# Designing an antibody Fv against a bacterial plasmid stabilization protein

Target, a bacterial plasmid stabilization protein: MNFILSDEARDDLIDIQDYIALDSPRQAERVIDDIFTVFDKLAANPMIGHVREDLTSRPVRFFSVHSYLIIYNATSRPLSIVRILSGYRDIAVLLE

Starting Fv, numbered sequentially along each chain: VH: QVQLQQSGPELVKPGASVKISCKASGYISPLDYISWVKQRPGEGPEWIGRIIRYFGTTSSTGKFKDKATLTADKSSNTAYIHLSSLTSEDSAVYFCARDNNVIGLAYWGQGTTLTVSS VL: DIQMTQSPASLSASVGEAVTITCRLSENVGNNLAWYQQKQGKSPQLLVYRASTLFEGVPSRFSGSGSGTQFSLKINSLQPEDFGTYYCQHYNRYLYTFGGGTKLEIK

Here is the predicted structure of the unmutated complex.
């Protein structure tokens, strides 16, 4: 694998899957698959996400998929996935 | 459509160990769970535990903590249950099932009969 | 541990009749309750999840109801292929528990 997931990112993914599956188990699978596809994309091209200094001073980048933000450390090898958060949440607080 | 194929019947002696496999054909999502269920003759199903194939993380009931170990091979879409220190009480059909926290046990393997006999 | 009581333990009914099977739990589980059918020598098959949602491909003569601590599975207009054993099951992120079963025999 060209990426690793933090414990928090693992829990984020499970929460996302469970939330979407309440309405559509098929859509939950689709969204999770899309997120993992983006993990591969980011591992191959770590700099394609963007920096959000307005949200955090941590050395992380952001990349969107559906309504979620993948937050990752672009300099780690393997690539480190830090969080996957809904864009409606207070990202700055959750990244403290 | 996911199908689960389990390894064949096992006849073993008391005290031995056995490893039963559950292979998914077709696409399986990274966050899919594989559950294991025990069913003795004439009895209802009994949930043993489950594993997230991608992470290798498991959960199980305390009853099976020292009896069953769940593993998975990401590259082959195969989950395993390892049963140790076998006794006649372990004789049962063992099922794997693809599960989800919202739906439960939606798709089942065909079952593997384990017979522990001296 | 959640105690689950299915009733009746067995029943007989004729083709075309309606039957109801119940599942009572010692704790409130919201709607996290599923129903399974198992035929002799086969794996269980999911019928209903989240108390009342019919699984894909399951005939509409099956329906689930209830919440909290008491749940029911109803089969309208029994067909010959409906005989077998029925199980309720509580499930959540951490634990799955099956009921004791109800054996349905067709007269």
């Amino acid at each position: 694998m060209n990426f690793i997931l933090s414990d928090e990112a693992r829990d984020d993914l499970i929460d996302i899957q469970d939330y979407i599956a309440l309405d559509s188990p098929r859509q939950a699978e689709r969204v999770i698959d899309d997120i993992f596809t983006v993990f591969d994309k980011l591992a191959a091209n770590p700099m394609i996400g963007h920096v959000r200094e307005d949200l955090t001073s941590r050395p992380v980048r952001f990349f969107s998929v559906h309504s979620y933000l993948i937050i990752y450390n672009a300099t780690s090898r393997p690539l480190s996935i830090v969080r996957i958060l809904s864009g409606y949440r207070d990202i700055a607080v959750l990244l403290e | 459509q996911v199908q689960l194929q389990q390894s064949g019947p096992e006849l073993v002696k008391p005290g031995a160990s056995v490893k039963i496999s559950c292979k998914a054909s077709g696409y399986i999502s990274p966050l899919d769970y594989i559950s294991w269920v025990k069913q003795r003759p004439g009895e209802g199903p009994e949930w043993i535990g489950r594993i997230i194939r991608y992470f290798g993380t498991t959960s199980s009931t305390g009853k099976f903590k020292d009896k069953a170990t769940l593993t998975a091979d990401k590259s082959s879409n195969t989950a395993y249950i390892h049963l140790s220190s076998l006794t006649s009480e372990d004789s049962a059909v063992y099922f794997c099932a693809r599960d989800n926290n919202v739906i439960g046990l939606a798709y089942w393997g065909q079952g593997t009969t384990l017979t522990v006999s001296s | 541990d959640i105690q689950m009581t299915q009733s009746p333990a067995s029943l007989s009914a004729s083709v075309g009749e309606a039957v109801t099977i119940t599942c009572r739990l010692s704790e409130n589980v919201g709607n996290n309750l599923a129903w399974y059918q198992q035929k002799q020598g086969k794996s269980p098959q999911l019928l209903v999840y989240r108390a009342s949602t019919l699984f894909e491909g399951v005939p509409s003569r099956f329906s689930g109801s209830g919440s909290g601590t008491q749940f029911s599975l109803k089969i309208n207009s029994l067909q010959p292929e409906d005989f077998g054993t029925y199980y309720c099951q509580h499930y959540n992120r951490y634990l799955y528990t099956f009921g004791g079963g109800t054996k349905l025999e067709i007269k």

All structures and outcomes here are computed predictions, and none has been checked by experiment.

## Step 1: VH P30D, Y54S, F55M and I103M

VH Pro30 (CDR-H1) and Tyr54 (CDR-H2) rest on target Phe36, with Tyr54 also reaching Met1. VH Phe55 meets target Leu5 and Arg10, and Ile103 (CDR-H3) meets Pro25. What happens when all four change?

Prediction: Binding is greatly reduced, and the starting design remains the baseline. No reliable pose emerges. Removing two aromatic rings while adding a charge near Phe36 may cost too much hydrophobic contact.

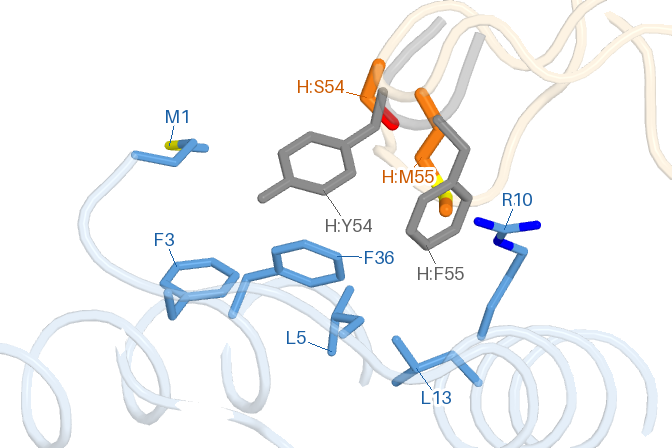
VH F55M and Y54S, laid onto the earlier pose near target Leu5, Arg10 and Phe36, with old side chains gray, new ones orange and target residues blue. In every panel, a dashed line is a polar contact in that particular model; the text goes by what most predictions agree on, which may be fewer bonds.

## Step 2: VH Y54L and N100S

VH Tyr54 covers target Met1 and Phe36, while Asn100 (CDR-H3) has no lasting partner. How do smaller residues fare?

Prediction: Binding is improved, and both swaps enter the baseline. Leu54 keeps the same hydrophobic partners, and Ser100 stays free. VH Tyr27 gains target Glu29, Pro30 gains Ile32, and VH Asp32 no longer sits near the like-charged Glu29. A better-seated CDR-H1 may explain the gain.

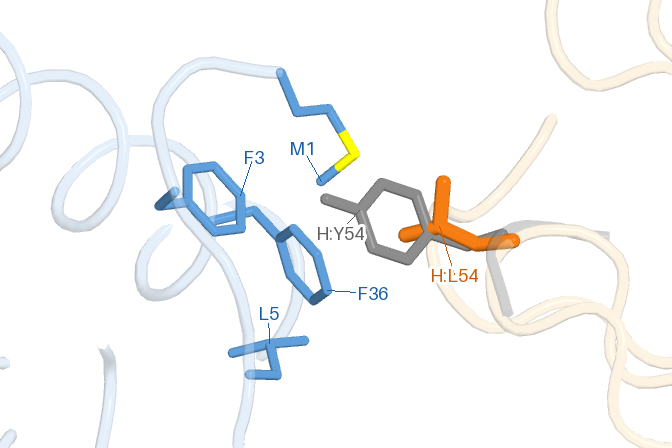
VH Y54L beside target Met1 and Phe36.

## Step 3: VH Y33R and L54Y

VH Tyr33 (CDR-H1) grazes target Ile14 and Gln17, and Leu54 touches Met1 and Phe36. What do arginine and a restored tyrosine bring?

Prediction: This is expected to be a weaker binder, so the baseline stays. Arg33 finds no partner, Tyr54 holds only Phe36, and VH Tyr27 loses target Glu29. A charge may be poorly suited to the greasy surface around Ile14.

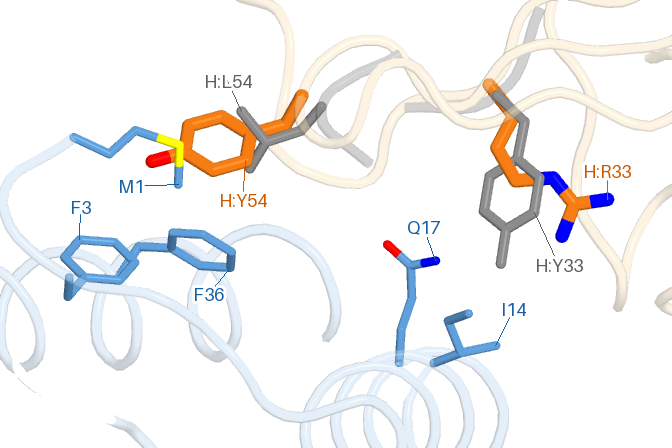
VH L54Y and Y33R with target Ile14, Gln17 and Phe36.

## Step 4: VH S29P, Y33V, D99N and L105F

VH Ser29 brushes target Gln17, and Tyr33 brushes Ile14 and Gln17. Asp99 and Leu105 in CDR-H3 make no stable contact. Can such peripheral positions matter?

Prediction: Binding is improved, and all four swaps are carried forward. The pose shifts: Pro29 settles against Gln17, Val33 against Ile14, and the backbone of VH Leu31 hydrogen-bonds to Gln17, though VH Tyr27 loses its bond to target Asp33. Asn99 skims target Asp18, while Phe105 stays free. Proline may stiffen the loop, and removing a negative charge probably suits this acidic surface.

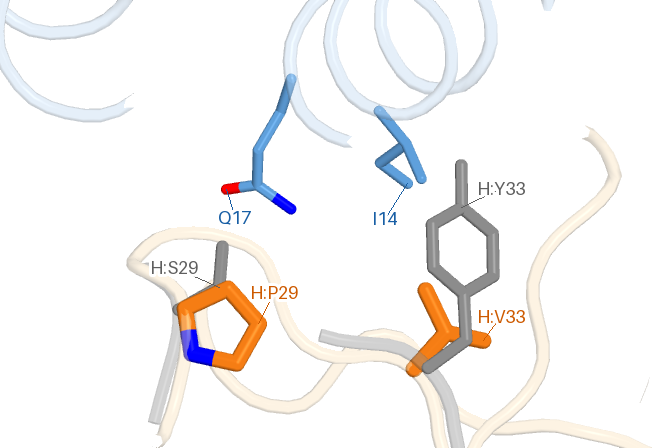
VH Y33V and S29P at target Ile14 and Gln17, with the old binder laid onto the new pose.

## Step 5: VH L31R, V33Y, F55Q and VL R93H

VH Leu31 nestles among target Leu13, Ile14, Gln17 and Ile32. Val33 meets Ile14, and Phe55 spans Leu5, Arg10 and Phe36. VL Arg93 (CDR-L3) forms salt bridges with target Asp12 and Asp15. How does a more polar VH surface fare?

Prediction: Binding is sharply reduced, and the baseline holds. In a different pose, Arg31 pairs with Asp15 and Asp18, Tyr33 bonds to Asp18, Gln55 touches nothing, and His93 drifts toward Pro25. The new polar links apparently cannot replace the hydrophobic anchors.

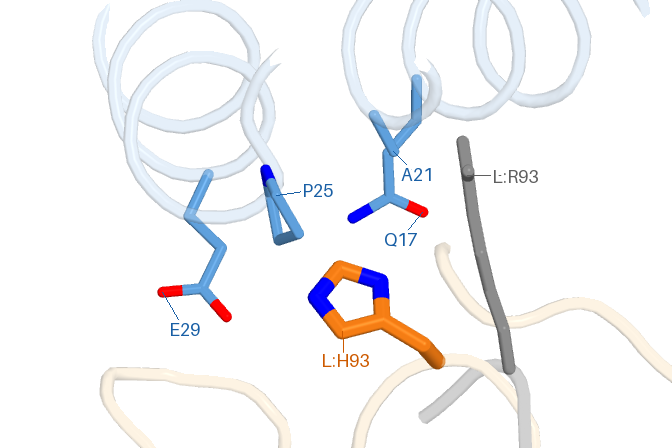
VL R93H near target Gln17, Ala21, Pro25 and Glu29, with the old binder laid onto the new pose.

## Step 6: VH N99D and S100H

VH Asn99 lies lightly against target Asp18, to which Ser100 now hydrogen-bonds. Is there room here for an acid and a ring?

Prediction: A much weaker binder is expected, and neither swap is kept. The pose shifts, Asp99 loses contact, His100 only grazes target Glu29, and VH Leu31 leaves Ile14. Repulsion from Asp18 and the lost hydrogen bond could both contribute.

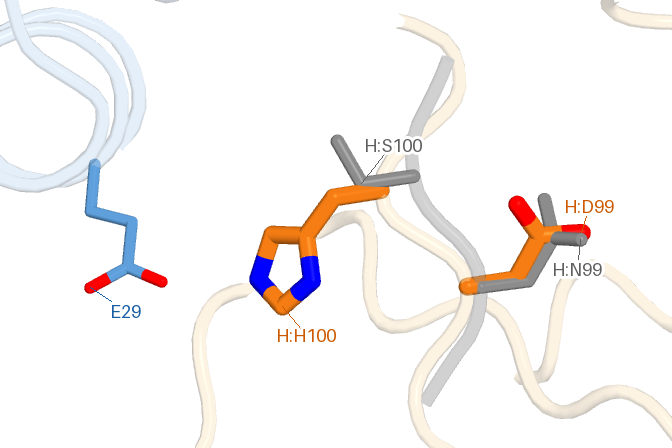
VH S100H and N99D with target Glu29, the old binder laid onto the new pose.

## Step 7: VH Y27L, L31F, F55V and N101L

VH Tyr27 leans on target Pro25, Leu31 fills the patch around Leu13 and Ile32, Phe55 covers Leu5, Arg10 and Phe36, and Asn101 skims Asp11 and Asp15. Will other hydrophobic shapes serve?

Prediction: Binding is greatly reduced, leaving the baseline in place. The complex has no dependable pose, so the cause is uncertain. Phe31 may be too bulky and Val55 too short.

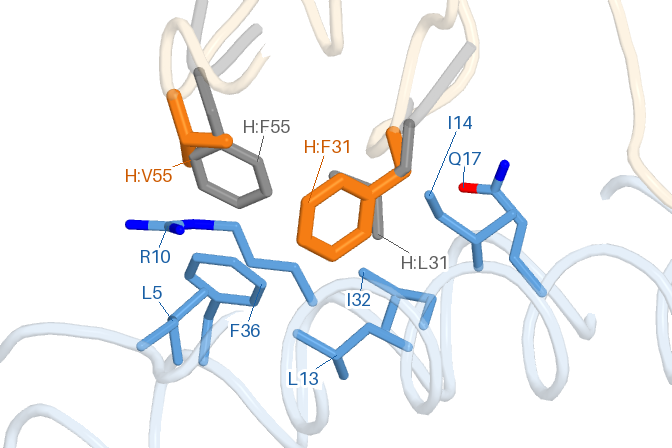
VH L31F and F55V with target Leu5, Arg10, Leu13, Ile32 and Phe36.

## Step 8: VH D32L, R53T, L54Y and VL N92S

In the current pose, none of these residues in CDR-H1, CDR-H2 and CDR-L3 touches the target consistently. Does changing them make a difference?

Prediction: Binding is improved, and this becomes the baseline. Tyr54 reaches target Phe36, and VH Arg98 gains a salt bridge to Asp18. The other new residues stay uninvolved, although removing VH Asp32 may ease the approach to an acidic target. L54Y also appeared in the weaker step 3 design, so its effect may depend on the pose or accompanying swaps.

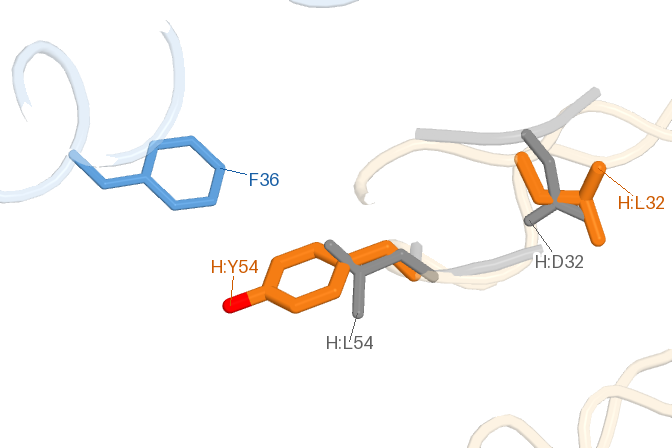
VH L54Y and D32L with target Phe36.

## Step 9: VH Y27R, V33S, I52V and Y54Q

VH Tyr27 touches target Pro25 and hydrogen-bonds to Glu29. Val33 meets Ile14, Ile52 meets Arg10 and Ile14, and Tyr54 meets Phe36. What follows from adding charge and trimming hydrophobic groups?

Prediction: Binding is essentially unchanged, and the baseline is retained. Arg27 keeps Pro25 and forms a salt bridge with Glu29. Ser33 and Gln54 lose contact, and Val52 holds only Ile14. The bridge may offset those losses.

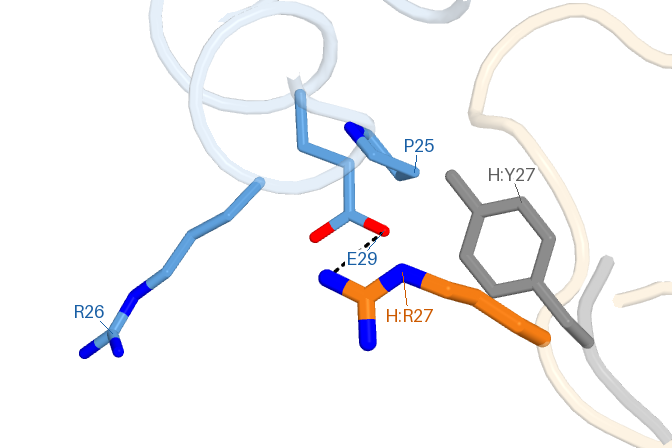
VH Y27R beside target Pro25 and Glu29.

## Step 10: VH P30G, L31S, T57R and VL R93M

VH Pro30 touches target Glu29, Leu31 sits against Leu13, Ile14 and Ile32, and Thr57 (CDR-H2) meets Arg10. VL Arg93 bridges Asp12 and Asp15. How does the interface respond?

Prediction: Binding is much reduced, so the swaps are dropped. The Fv docks differently: Gly30 and Arg57 lack partners, Ser31 just reaches Asp18, and Met93 makes a backbone hydrogen bond with Glu29. Losing hydrophobic and charged anchors together probably releases the pose.

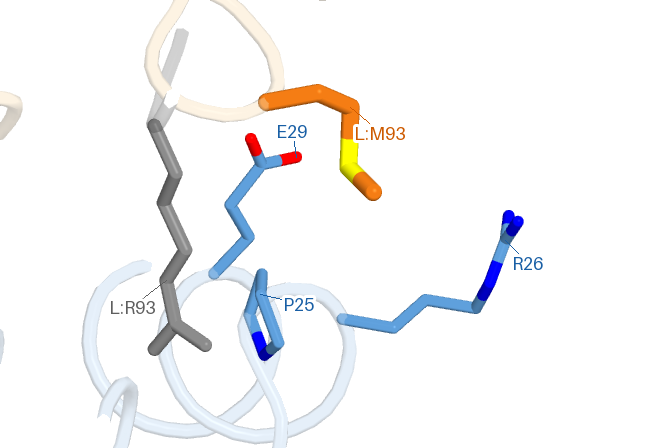
VL R93M near target Pro25 and Glu29, with the old binder laid onto the new pose.

## Step 11: VH Y27R, R50N, Y54W and F55L

VH Tyr27 contacts target Pro25 and Glu29, and Arg50 (CDR-H2) pairs with Asp11. Tyr54 and Phe55 share Phe36, with Phe55 also covering Leu5 and Arg10. How does Y27R fare in this company?

Prediction: The design is expected to bind more weakly, and the baseline stands. Arg27 again bridges to Glu29 and Trp54 reaches Leu5 and Phe36, but Asn50 loses Asp11 and Leu55 keeps only Arg10. Those CDR-H2 losses likely outweigh the gains.

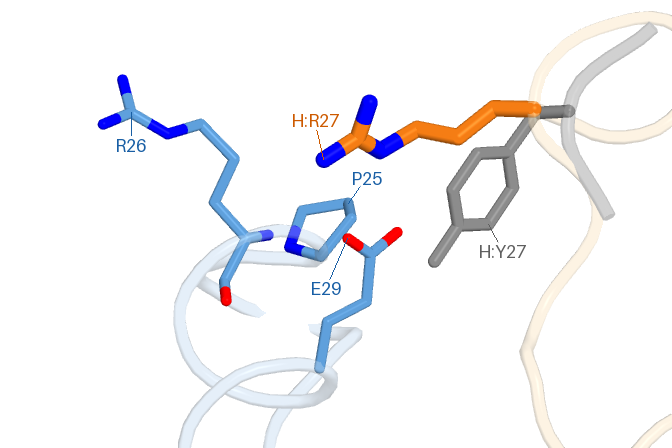
VH Y27R with target Pro25, Arg26 and Glu29.

## Step 12: VH P30Y, L31I, Y54F and VL R93H

VH Pro30 rests on target Glu29, Leu31 on Leu13, Ile14 and Ile32, and Tyr54 on Phe36. VL Arg93 engages Asp12 and Asp15. What happens when these are exchanged together?

Prediction: Binding is about the same, and the baseline does not move. Tyr30 spreads across Glu29, Ile32 and Phe36 and hydrogen-bonds to Asp33. Ile31 preserves leucine's contacts and adds Phe36, which Phe54 also holds. His93 disengages, a loss the broader CDR-H1 contact may compensate for.

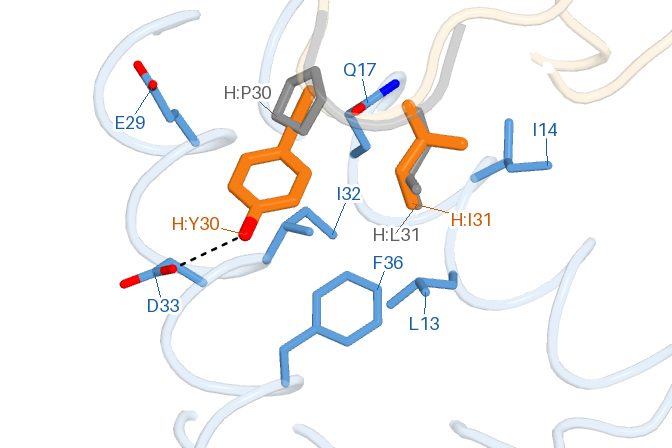
VH L31I and P30Y among target Leu13, Ile14, Ile32, Asp33 and Phe36.

## Step 13: VH P30Y, L31Y, V33W and VL Y49W

VH Pro30 meets target Glu29, while Leu31 and Val33 flank Ile14. VL framework residue Tyr49 grazes target Leu22. What do larger aromatics do?

Prediction: A far weaker binder is expected, and nothing is carried forward. Tyr30 touches only Asp33, Tyr31 gains Phe36 but loses Leu13 and the backbone bond to Gln17, Trp33 keeps Ile14, and Trp49 is unengaged. VH Ile52 and Thr57 leave target Arg10, suggesting that the bulk pries CDR-H2 away.

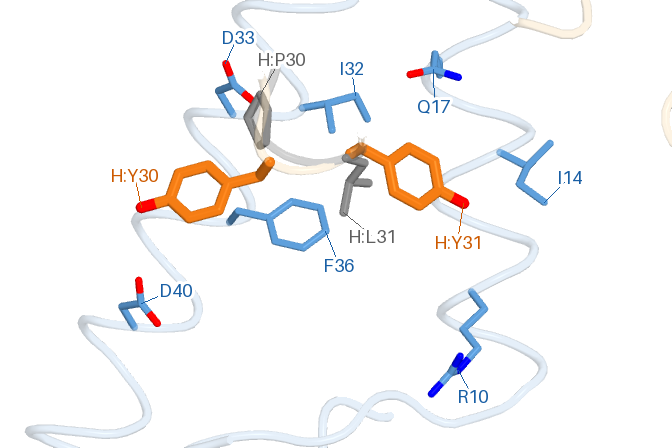
VH L31Y and P30Y near target Ile14, Asp33 and Phe36, with the old binder laid onto the new pose.

## Step 14: VH P29S, N99D, F105L and VL Y94N

VH Pro29 brushes target Gln17, Asn99 brushes Asp18, and Phe105 has no partner. VL Tyr94 (CDR-L3) skims Glu8 and Asp11. How much do these light contacts count?

Prediction: Binding is strongly reduced, so the baseline stays. The swapped residues' contacts change little, apart from Asn94 losing Glu8, and do not explain the drop. Looser loops or Asp99's charge near target Asp18 are possible causes.

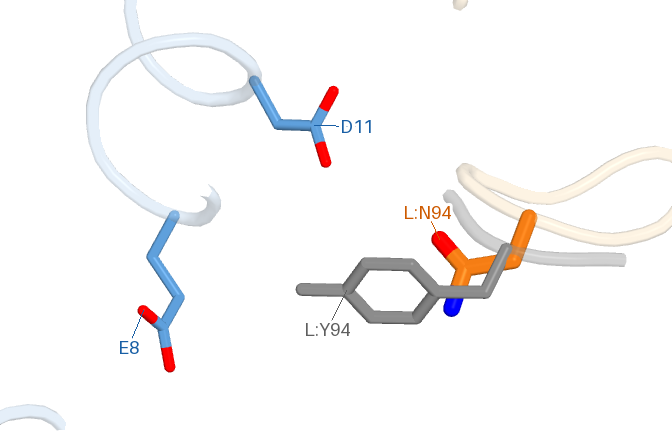
VL Y94N near target Glu8 and Asp11.

## Step 15: VH L31I, R98H, N99K and VL R93K

VH Leu31 occupies the Leu13 patch, Arg98 (CDR-H3) pairs with target Asp18, and Asn99 lies beside it. VL Arg93 pairs with Asp12 and Asp15. Can related side chains do these jobs?

Prediction: Binding is greatly reduced, and the swaps are discarded. Ile31 retains leucine's contacts, but His98 and Lys93 make no salt bridges, Lys99 merely brushes Asp18, and VH Ser100 loses its bond there. Arginine's reach and broad charged tip probably matter.

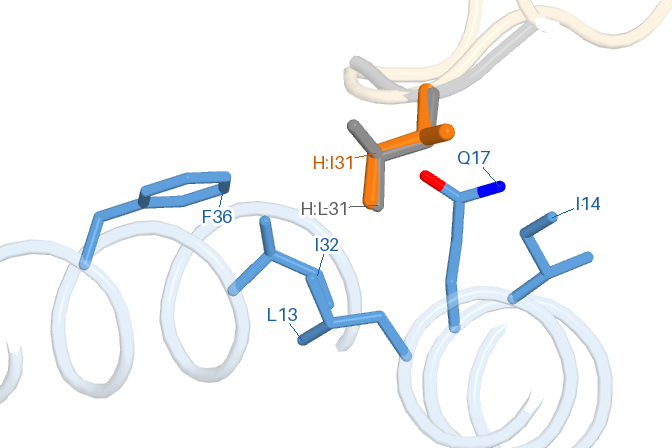
VH L31I among target Leu13, Ile14, Gln17 and Ile32.

## Step 16: VH I52F, Y54R, F55Y and S100A

VH Ile52 touches target Arg10 and Ile14, Tyr54 touches Phe36, and Phe55 spans Leu5, Arg10 and Phe36. Ser100 bonds to Asp18. What comes of reshaping CDR-H2 and removing serine's hydroxyl?

Prediction: This should be a much weaker binder, and the baseline persists. Phe52 and Arg54 keep their predecessors' partners, but Tyr55 loses Arg10 and Ala100 cannot supply the hydroxyl bond. These losses may contribute, though the modest contact changes hardly account for the size of the drop.

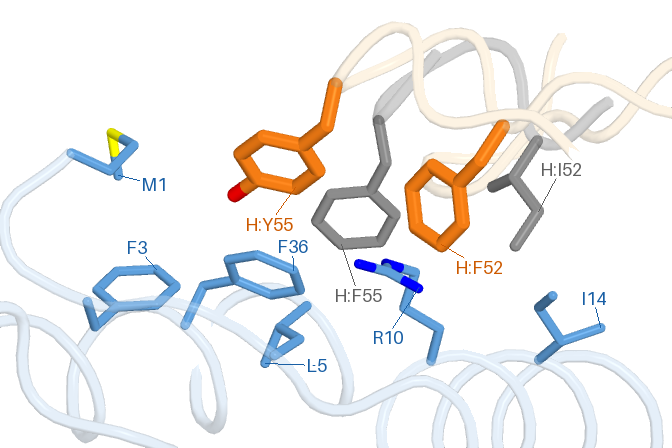
VH F55Y and I52F with target Leu5, Arg10, Ile14 and Phe36.

## Step 17: VH F55Y, T57D, R98L and S100G

VH Phe55 covers target Leu5, Arg10 and Phe36, and Thr57 touches Arg10. Arg98 and Ser100 both hold target Asp18. What is the effect of redistributing charge?

Prediction: Binding is sharply reduced, and the baseline is kept. Asp57 forms a salt bridge with Arg10 but sits near target Asp7. Tyr55 loses Phe36, and neither Leu98 nor Gly100 bonds to Asp18. The new bridge seems insufficient to cover these costs.

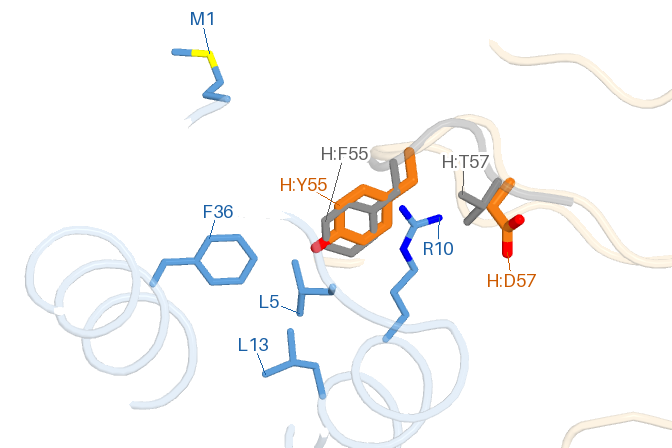
VH F55Y and T57D near target Leu5, Arg10 and Phe36.

## What this target wants from a binder

The best design comes from step 8 and is predicted to bind far better than the start. It carries VH S29P, D32L, Y33V, R53T, D99N, N100S and L105F, plus VL N92S.

Final Fv: VH: QVQLQQSGPELVKPGASVKISCKASGYIPPLLVISWVKQRPGEGPEWIGRIITYFGTTSSTGKFKDKATLTADKSSNTAYIHLSSLTSEDSAVYFCARNSNVIGFAYWGQGTTLTVSS VL: DIQMTQSPASLSASVGEAVTITCRLSENVGNNLAWYQQKQGKSPQLLVYRASTLFEGVPSRFSGSGSGTQFSLKINSLQPEDFGTYYCQHYSRYLYTFGGGTKLEIK

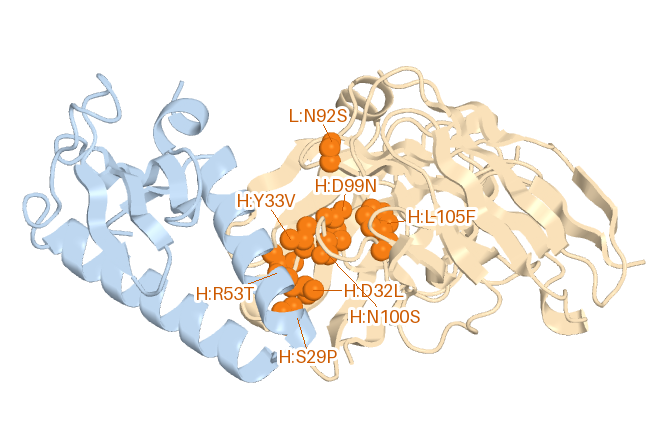
The final complex, with the target pale blue, the binder pale orange and side chains that differ from the start as orange spheres.

The predictions favor a snug hydrophobic center, although swaps always came in groups and individual roles are inferred. VH position 31 suits leucine or isoleucine against target Leu13, Ile14 and Ile32, with its backbone bonded to Gln17. VH Phe55 covers Leu5, Arg10 and Phe36, and every design replacing it is predicted to be weaker. VH Val33 and Ile52 flank target Ile14, while Val102 and Ile103 cover Leu22. VH positions 27, 30 and 54 look more tolerant.

Around that center, the predictions favor arginines and small hydrogen-bond donors facing the target's acids: VH Arg50 at Asp11, VH Arg98 and Ser100 at Asp18, and VL Arg93 at Asp12 and Asp15. Losing Arg93 is tolerated only in a design with broader CDR-H1 contacts. The predictions disfavor polar or aromatic residues at VH 31, crowding CDR-H1 with rings, a charge at VH 99, and giving up the bonds to target Asp18.